Scientist: The target is a PadR family transcriptional regulator from Microbacteriaceae: MKNQLSSTSFWILSALASGRMHGYAILRDVERSTEGDVTLRVTTLYAALERLEADDLIRQDGEQVVDGRARRYFVLTDSGRLRLQESADRMQRAADHARSRIRPQAPHLAPPKAAEA

The starting design is a minibinder of 94 residues: SDFPPNETPEERFRRLRKKIAPQLNEFREGIKPEDFRDIERILNEATSLRDLRERLRRYGARERRARPDPAELGKLEFYLNFLMETVIELERAE

Structure prediction before any mutation:
Amino acid sequence: MKNQLSSTSFWILSALASGRMHGYAILRDVERSTEGDVTLRVTTLYAALERLEADDLIRQDGEQVVDGRARRYFVLTDSGRLRLQESADRMQRAADHARSRIRPQAPHLAPPKAAEA
Amino acid sequence: SDFPPNETPEERFRRLRKKIAPQLNEFREGIKPEDFRDIERILNEATSLRDLRERLRRYGARERRARPDPAELGKLEFYLNFLMETVIELERAE
Repeated sequence: MKNQLSSTSFWILSALASGRMHGYAILRDVERSTEGDVTLRVTTLYAALERLEADDLIRQDGEQVVDGRARRYFVLTDSGRLRLQESADRMQRAADHARSRIRPQAPHLAPPKAAEA
Repeated sequence: SDFPPNETPEERFRRLRKKIAPQLNEFREGIKPEDFRDIERILNEATSLRDLRERLRRYGARERRARPDPAELGKLEFYLNFLMETVIELERAE
């Protein structure tokens, strides 16, 4: 389980899966996609982008000067796309496991075998 | 819409500046104290969102010219660009 994506990294890669983005766009996309449940601090975003780039999960895809400021755009690499897929698959399996252990009390179904521990 | 009906332009700017100040405080630990003081002064001295954006633009251009190693700009440039995007978004909401 080494090299697991952090929550922050997962959402950044998810944002970039939809297309290239600069840093401000990524932050806004994460907030919108999670309906505000995840609000990235700018410093957290910077550190995560730096790490993801160092790990070759994202790369810069050009720089554009807009009104005197440099916008650096990022894209997923092939490795980043694969890592995101692996993380999503892992999350799906974990969710399935948790649901199977919770075992809903079905209001109209026959009860499971008695004496559950 | 979230502005009061009778808000003056000066009152509006002061309210919007309060939305920017927490973002600036995030930068404190990530940049040199002198750079933080420069940006803080700009935020405090600006008189409108347009004035703030222009002051930030000039500051960024000056610092890019003054630093021979682009790596020294790293976090500072990222944070300035983020502040400018925030200001632009607030200007558009006007």

Where do they meet?

Colleague: The target offers a largely hydrophobic helical patch, including Y24, L27, V42, L45, Y46 and L49, with R28 at its edge. Beside it are strands carrying E63, R69, R71 and R72. The binder lays helix 4 across both, with F78 and F82 on the patch and E77, E85 and E89 paired with arginines. Its helices 1 and 3 add further contacts. All the structures and changes in binding here are computed, not measured.

Scientist: What's the verdict on E77D, in the binder's helix 4?

Colleague: Neutral. Predicted binding is unchanged. E77 forms a salt bridge with the target's R72 but also lies near the like-charged E63. The shorter aspartate loses the bridge and stays near E63, which suggests the bridge contributes little. The starting design remains the template, the best design so far, on which each new variant is built.

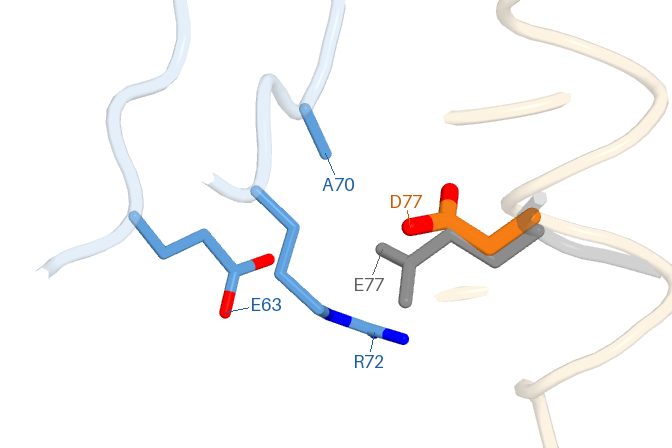
E77D, with the old side chain in gray, the new one in orange and target residues E63, A70 and R72 in blue. In every panel, a dashed line is a polar contact in that particular model; some don't hold up in repeat predictions, and the text doesn't count them.

Scientist: Could you say whether the binder attaches better after N81Q, a turn further along?

Colleague: No, it's predicted to attach about as before. N81 hydrogen-bonds to the backbone of target A70. The longer glutamine reaches the backbone of R72 instead and rests against R71, while binder E85 picks up target H22. Trading one backbone bond for another seems an even exchange, and the template keeps N81.

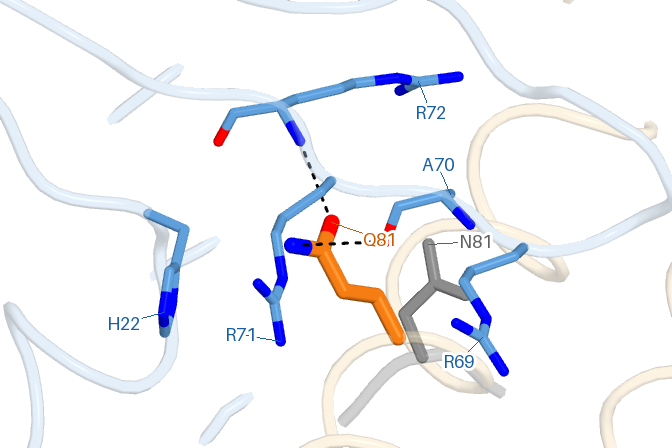
N81Q beside target residues H22, A70, R71 and R72.

Scientist: Tell me whether E26W in helix 1, together with E89R in helix 4, affects binding.

Colleague: It seems to: predicted binding weakens greatly. In the template, E26 lies against target R41 and hydrogen-bonds to the backbone of V42, while E89 hydrogen-bonds to target Y24 and pairs with R28. The variant has no reliable placement, so its contacts are unknown. An arginine facing R28 could be repelled, and tryptophan may be too bulky, but the effects can't be separated. Neither replacement is kept.

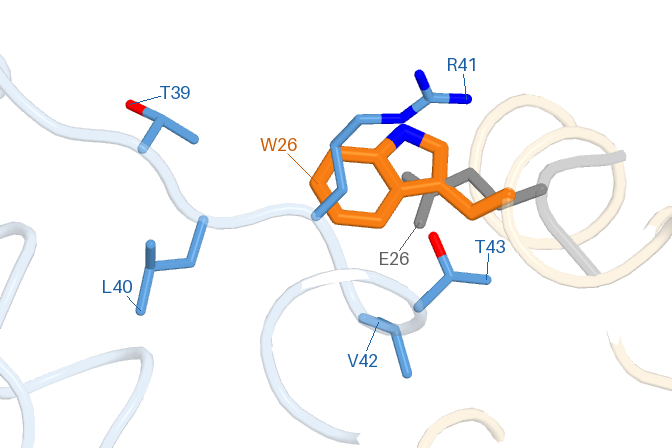
E26W near target residues R41, V42 and T43, with the variant laid onto the template's pose.

Scientist: What's the verdict on F82Y, in the middle of helix 4?

Colleague: Neutral, with modelled binding much the same. F82 sits against the target's Y24, L27, V42 and L45, and tyrosine retains all but L45. Binder E26 moves its hydrogen bond from target V42 to T43, and binder E89 stops packing against Y24. The added hydroxyl appears tolerated in this setting, but the template keeps F82.

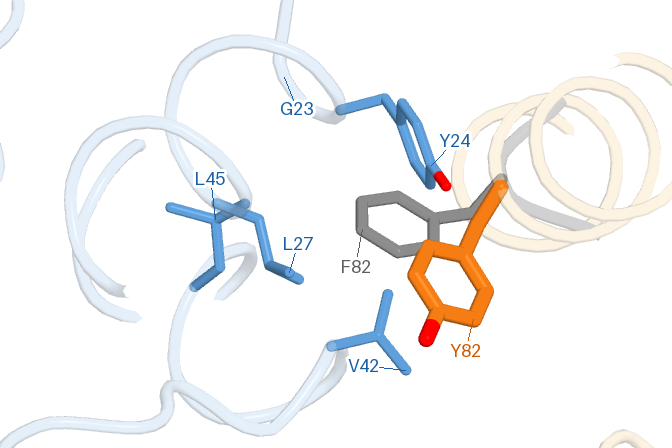
F82Y among target residues Y24, L27, V42 and L45.

Scientist: Does the binder attach better with F27Y in helix 1 plus F82I?

Colleague: Yes, it's predicted to attach better. Binder Y27 touches target V42, as the phenylalanine did. I82 holds on to the target's Y24, L27 and V42 but gives up L45, and binder F78 gains target G23. The smaller, branched isoleucine may let helix 4 settle more snugly, though neither replacement can be credited alone. Both enter the template.

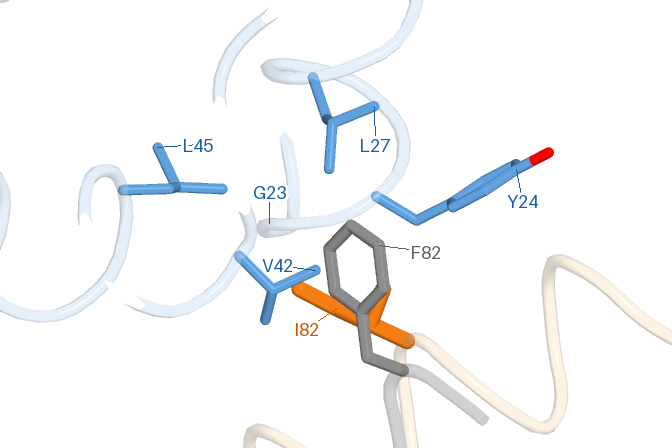
F82I with target residues G23, Y24, L27, V42 and L45.

Scientist: Tell me whether N81F with E85R, both in helix 4, affects binding.

Colleague: It seems to: computed binding is far weaker, and the variant finds no convincing position on the target. The pair removes N81's hydrogen bond to target A70 and E85's salt bridges to target R69 and R71. Putting a positive charge beside those arginines is a plausible cause, although the phenylalanine may contribute. The template stays as it is.

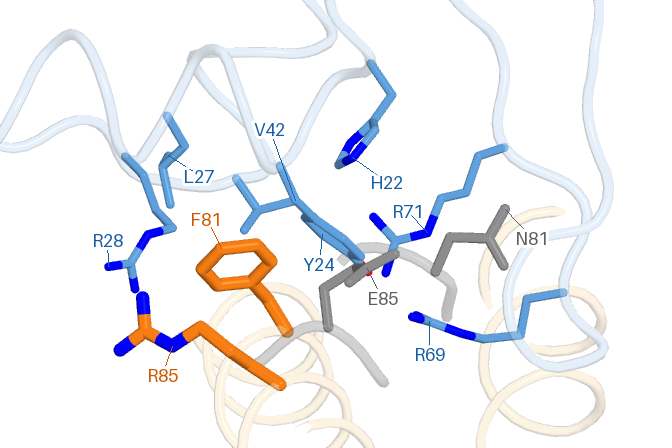
N81F and E85R with target residues H22, Y24, R69 and R71.

Scientist: What's the verdict on K75I with E89Y, toward opposite ends of helix 4?

Colleague: Strongly unfavourable, with much weaker predicted binding. K75 ordinarily lies against target Y46, and E89 engages target Y24 and R28. Isoleucine lacks lysine's reach and charge, and tyrosine can't form the salt bridge. Either might matter, but there's no trustworthy bound structure to inspect. Both are dropped.

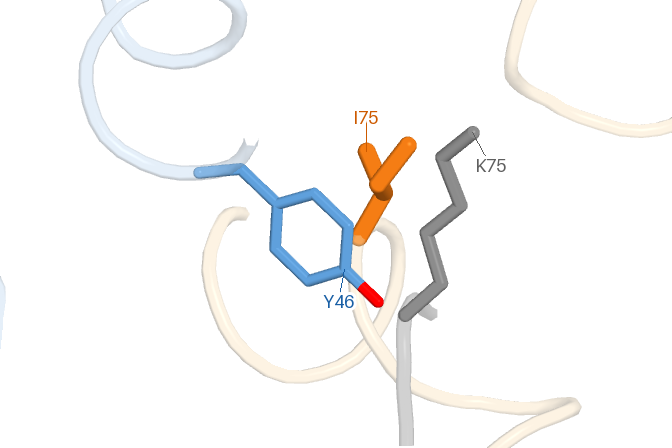
K75I beside target Y46, with the variant laid onto the template's pose.

Scientist: Could you say whether it attaches better after K75M alone?

Colleague: No, it's expected to attach far less well, and its placement becomes uncertain. Methionine is long and flexible like lysine, so a greasy chain beside target Y46 apparently isn't enough. Lysine's positive charge may interact with the aromatic ring or support the binder's own fold. K75 stays.

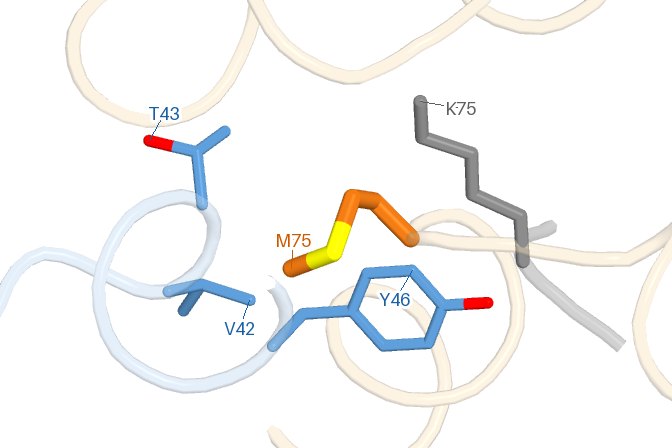
K75M near target residues V42, T43 and Y46.

Scientist: Tell me whether E85F affects how the binder binds.

Colleague: It seems to: predicted binding falls sharply. E85 nestles against the target's H22, Y24 and R69 and forms salt bridges with R69 and R71. With phenylalanine, no dependable complex emerges. A ring offers packing surface but no negative charge, so this position probably needs its acid, which also fits the earlier variant containing E85R. The template keeps E85.

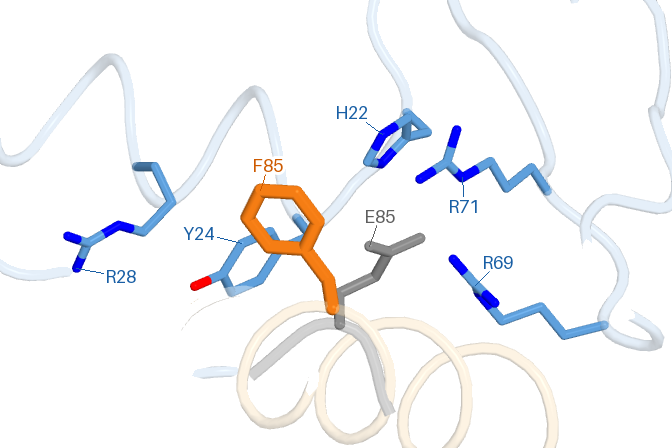
E85F near target residues H22, Y24, R69 and R71, with the variant laid onto the template's pose.

Scientist: What's the verdict on E89L?

Colleague: Unfavourable, with weaker modelled binding. Leucine only grazes target Y24, losing both glutamate's hydrogen bond to it and the salt bridge with R28. Elsewhere, binder N81 gains a hydrogen bond to target R69, and binder R57 leaves target G68. This edge of the patch seems to want a polar, negative partner, in keeping with the paired variants that removed E89. Leucine isn't carried forward.

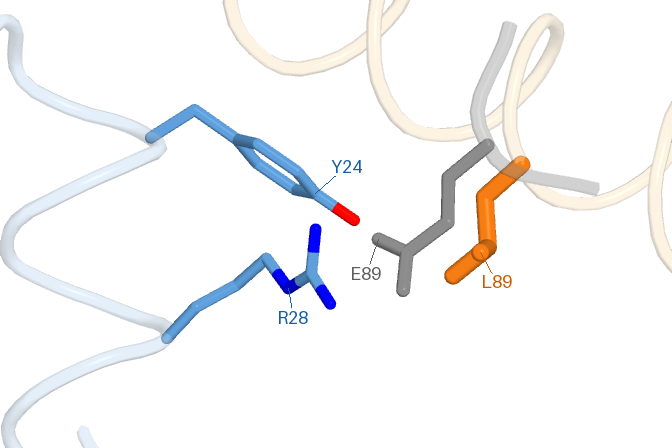
E89L beside target residues Y24 and R28.

Scientist: Does the binder attach better after E29Y, in helix 1?

Colleague: No, the prediction is about as before. Neither glutamate nor tyrosine makes a consistent contact with the target in this comparison, which probably explains the indifference. Binder E26 gains some packing against target V42, without evident benefit. E29 remains.

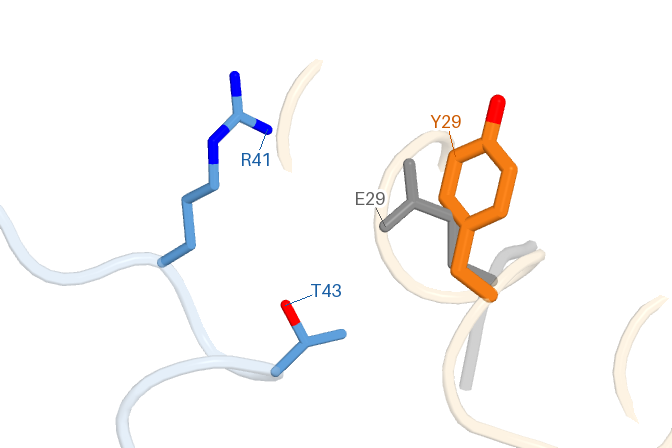
E29Y with target residues R41 and T43.

Scientist: Tell me whether K75V affects binding.

Colleague: It seems to: computed binding is much weaker, with no settled arrangement on the target. Valine is short and a poor helix former, but methionine is neither and fares badly too. What isoleucine, methionine and valine all lack is lysine's charged tip, so its loss near target Y46 is the likelier common cause. The template keeps K75.

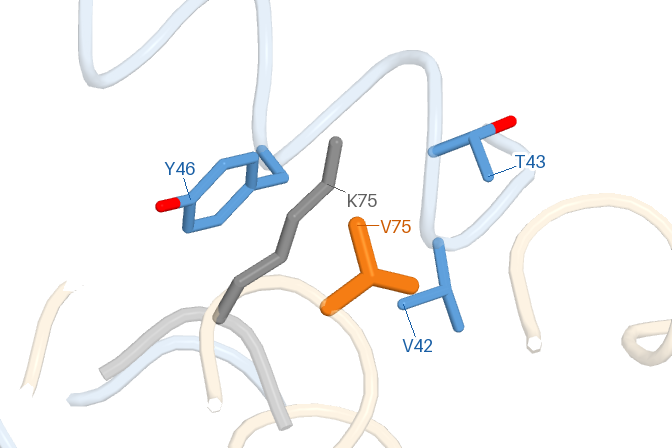
K75V near target residues V42, T43 and Y46.

Scientist: What's the verdict on I82Y?

Colleague: Strongly unfavourable, with far weaker predicted binding. I82 fits against the target's Y24, L27 and V42, whereas the tyrosine variant can't be placed with confidence. Yet Y82 is tolerated in the starting design, where the binder has F27 rather than Y27. Binder positions 27 and 82 both touch target V42, so tyrosines at both may crowd each other. A side chain's acceptability can depend on its neighbours. I82 stays.

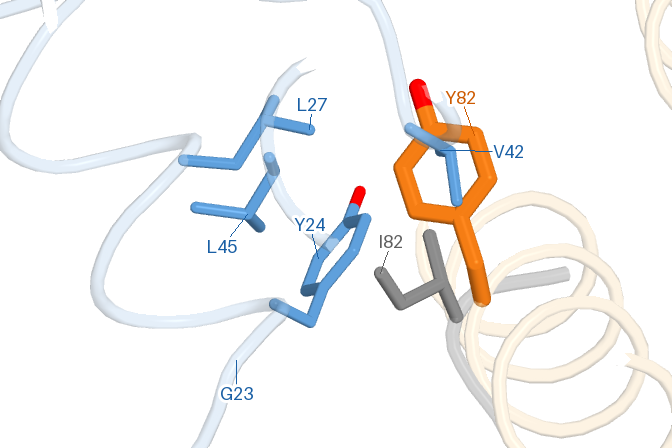
I82Y among target residues Y24, L27, V42 and L45.

Scientist: Could you say whether it attaches better with R57Q in helix 3 and M84R in helix 4?

Colleague: No, it's predicted to attach less well. R57 rests on target G68, while Q57 lies against the neighbouring D67 and hydrogen-bonds to its backbone. R84 keeps methionine's contact with target R69 and adds a salt bridge to D67, but it brings a positive charge close to R69. That repulsion may outweigh the new bonds, although losing R57 could also cost something. Neither is kept.

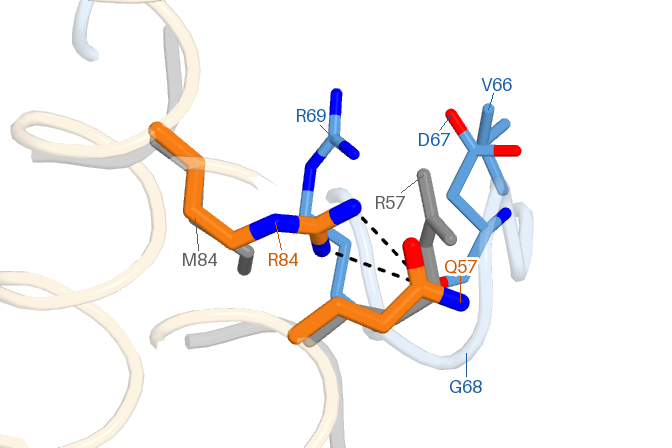
R57Q and M84R beside target residues D67, G68 and R69.

Scientist: Tell me whether N81D affects binding.

Colleague: It seems to: predicted binding improves. In place of asparagine's hydrogen bond to the backbone of target A70, aspartate lies against R69 and R71 and forms salt bridges with both. Binder E77 also gains target A70, while binder R57 loses G68. Aspartate is nearly the same size as asparagine, and neutral glutamine brings no gain here, so charge is the likely reason. D81 joins the template.

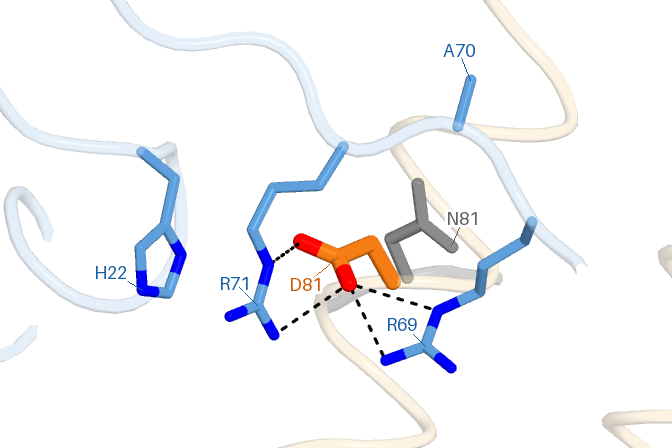
N81D with target residues R69, A70 and R71.

Scientist: What's the verdict on G74H, early in helix 4?

Colleague: Favourable: modelled binding improves. Glycine scarcely reaches target R72, whereas histidine has a ring to lay against it. Binder E77 gains contact with target R69, and binder Q23 loses contact with target V42. Filling the space beside R72 probably helps, and replacing glycine may also steady the helix. H74 is carried forward.

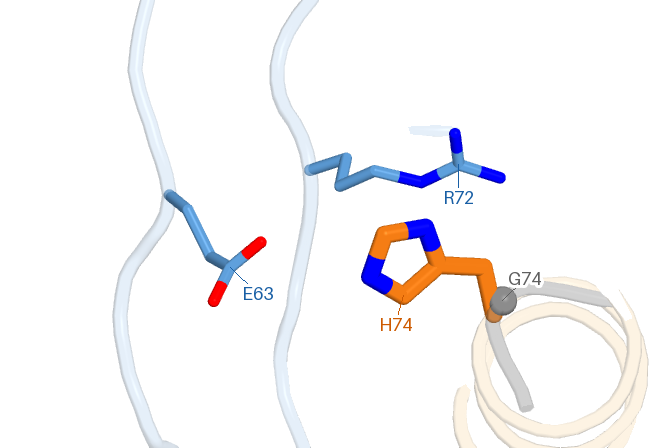
G74H beside target residues E63 and R72.

Scientist: Does the binder attach better after Y79Q, also in helix 4?

Colleague: No, it's expected to attach much less well. Y79 spreads across the target's V42, T43 and Y46, while glutamine touches only V42. A flexible, polar side chain seems a poor substitute for a broad ring on this surface. The template keeps Y79.

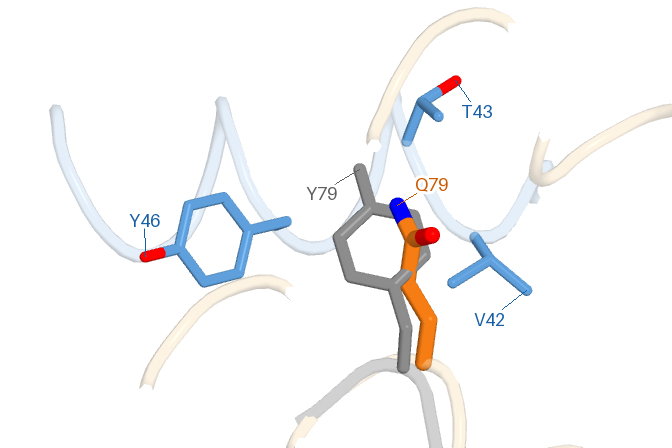
Y79Q with target residues V42, T43 and Y46.

Scientist: Which design comes out best overall?

Colleague: The one carrying F27Y, G74H, N81D and F82I. It's predicted to bind far better than the starting design, and its interface is modelled with confidence. Its sequence is: SDFPPNETPEERFRRLRKKIAPQLNEYREGIKPEDFRDIERILNEATSLRDLRERLRRYGARERRARPDPAELHKLEFYLDILMETVIELERAE

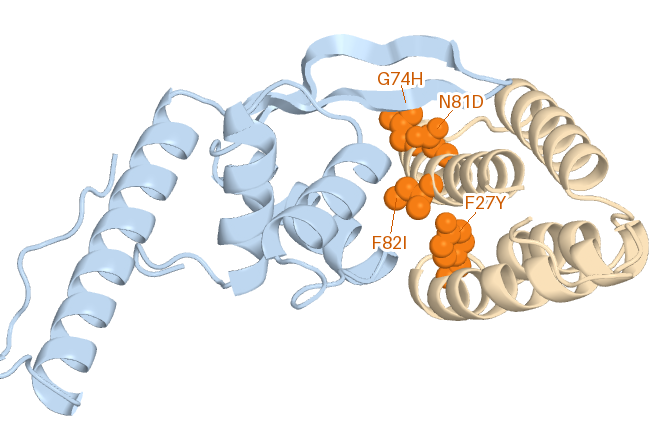
The whole final complex, with the target in pale blue, the binder in pale orange and the side chains that differ from the start as orange spheres.

Scientist: So what does this target want from a binder?

Colleague: The predictions favour a helix that combines hydrophobic packing with well-placed acids. Binder F78, Y79 and I82 cover the patch around target V42, with Y27 alongside. Position 79 seems to need a broad ring, while isoleucine at 82 is favoured together with Y27. F78 is never replaced, so its importance rests on its contacts alone.

Binder D81 and E85 supply negative charge by target R69 and R71, and E89 meets target Y24 and R28. Earlier in the helix, the predictions favour histidine at 74 against target R72 and lysine at 75 against target Y46. Binder positions 29 and 77 tolerate the replacements tried.

The predictions argue against hydrophobic replacements at 75, removing the acids at 85 or 89, exchanging the ring at 79 for glutamine, and having tyrosine at both 27 and 82. Placing new arginines beside the target's own also looks unfavourable, though that evidence comes only from paired replacements.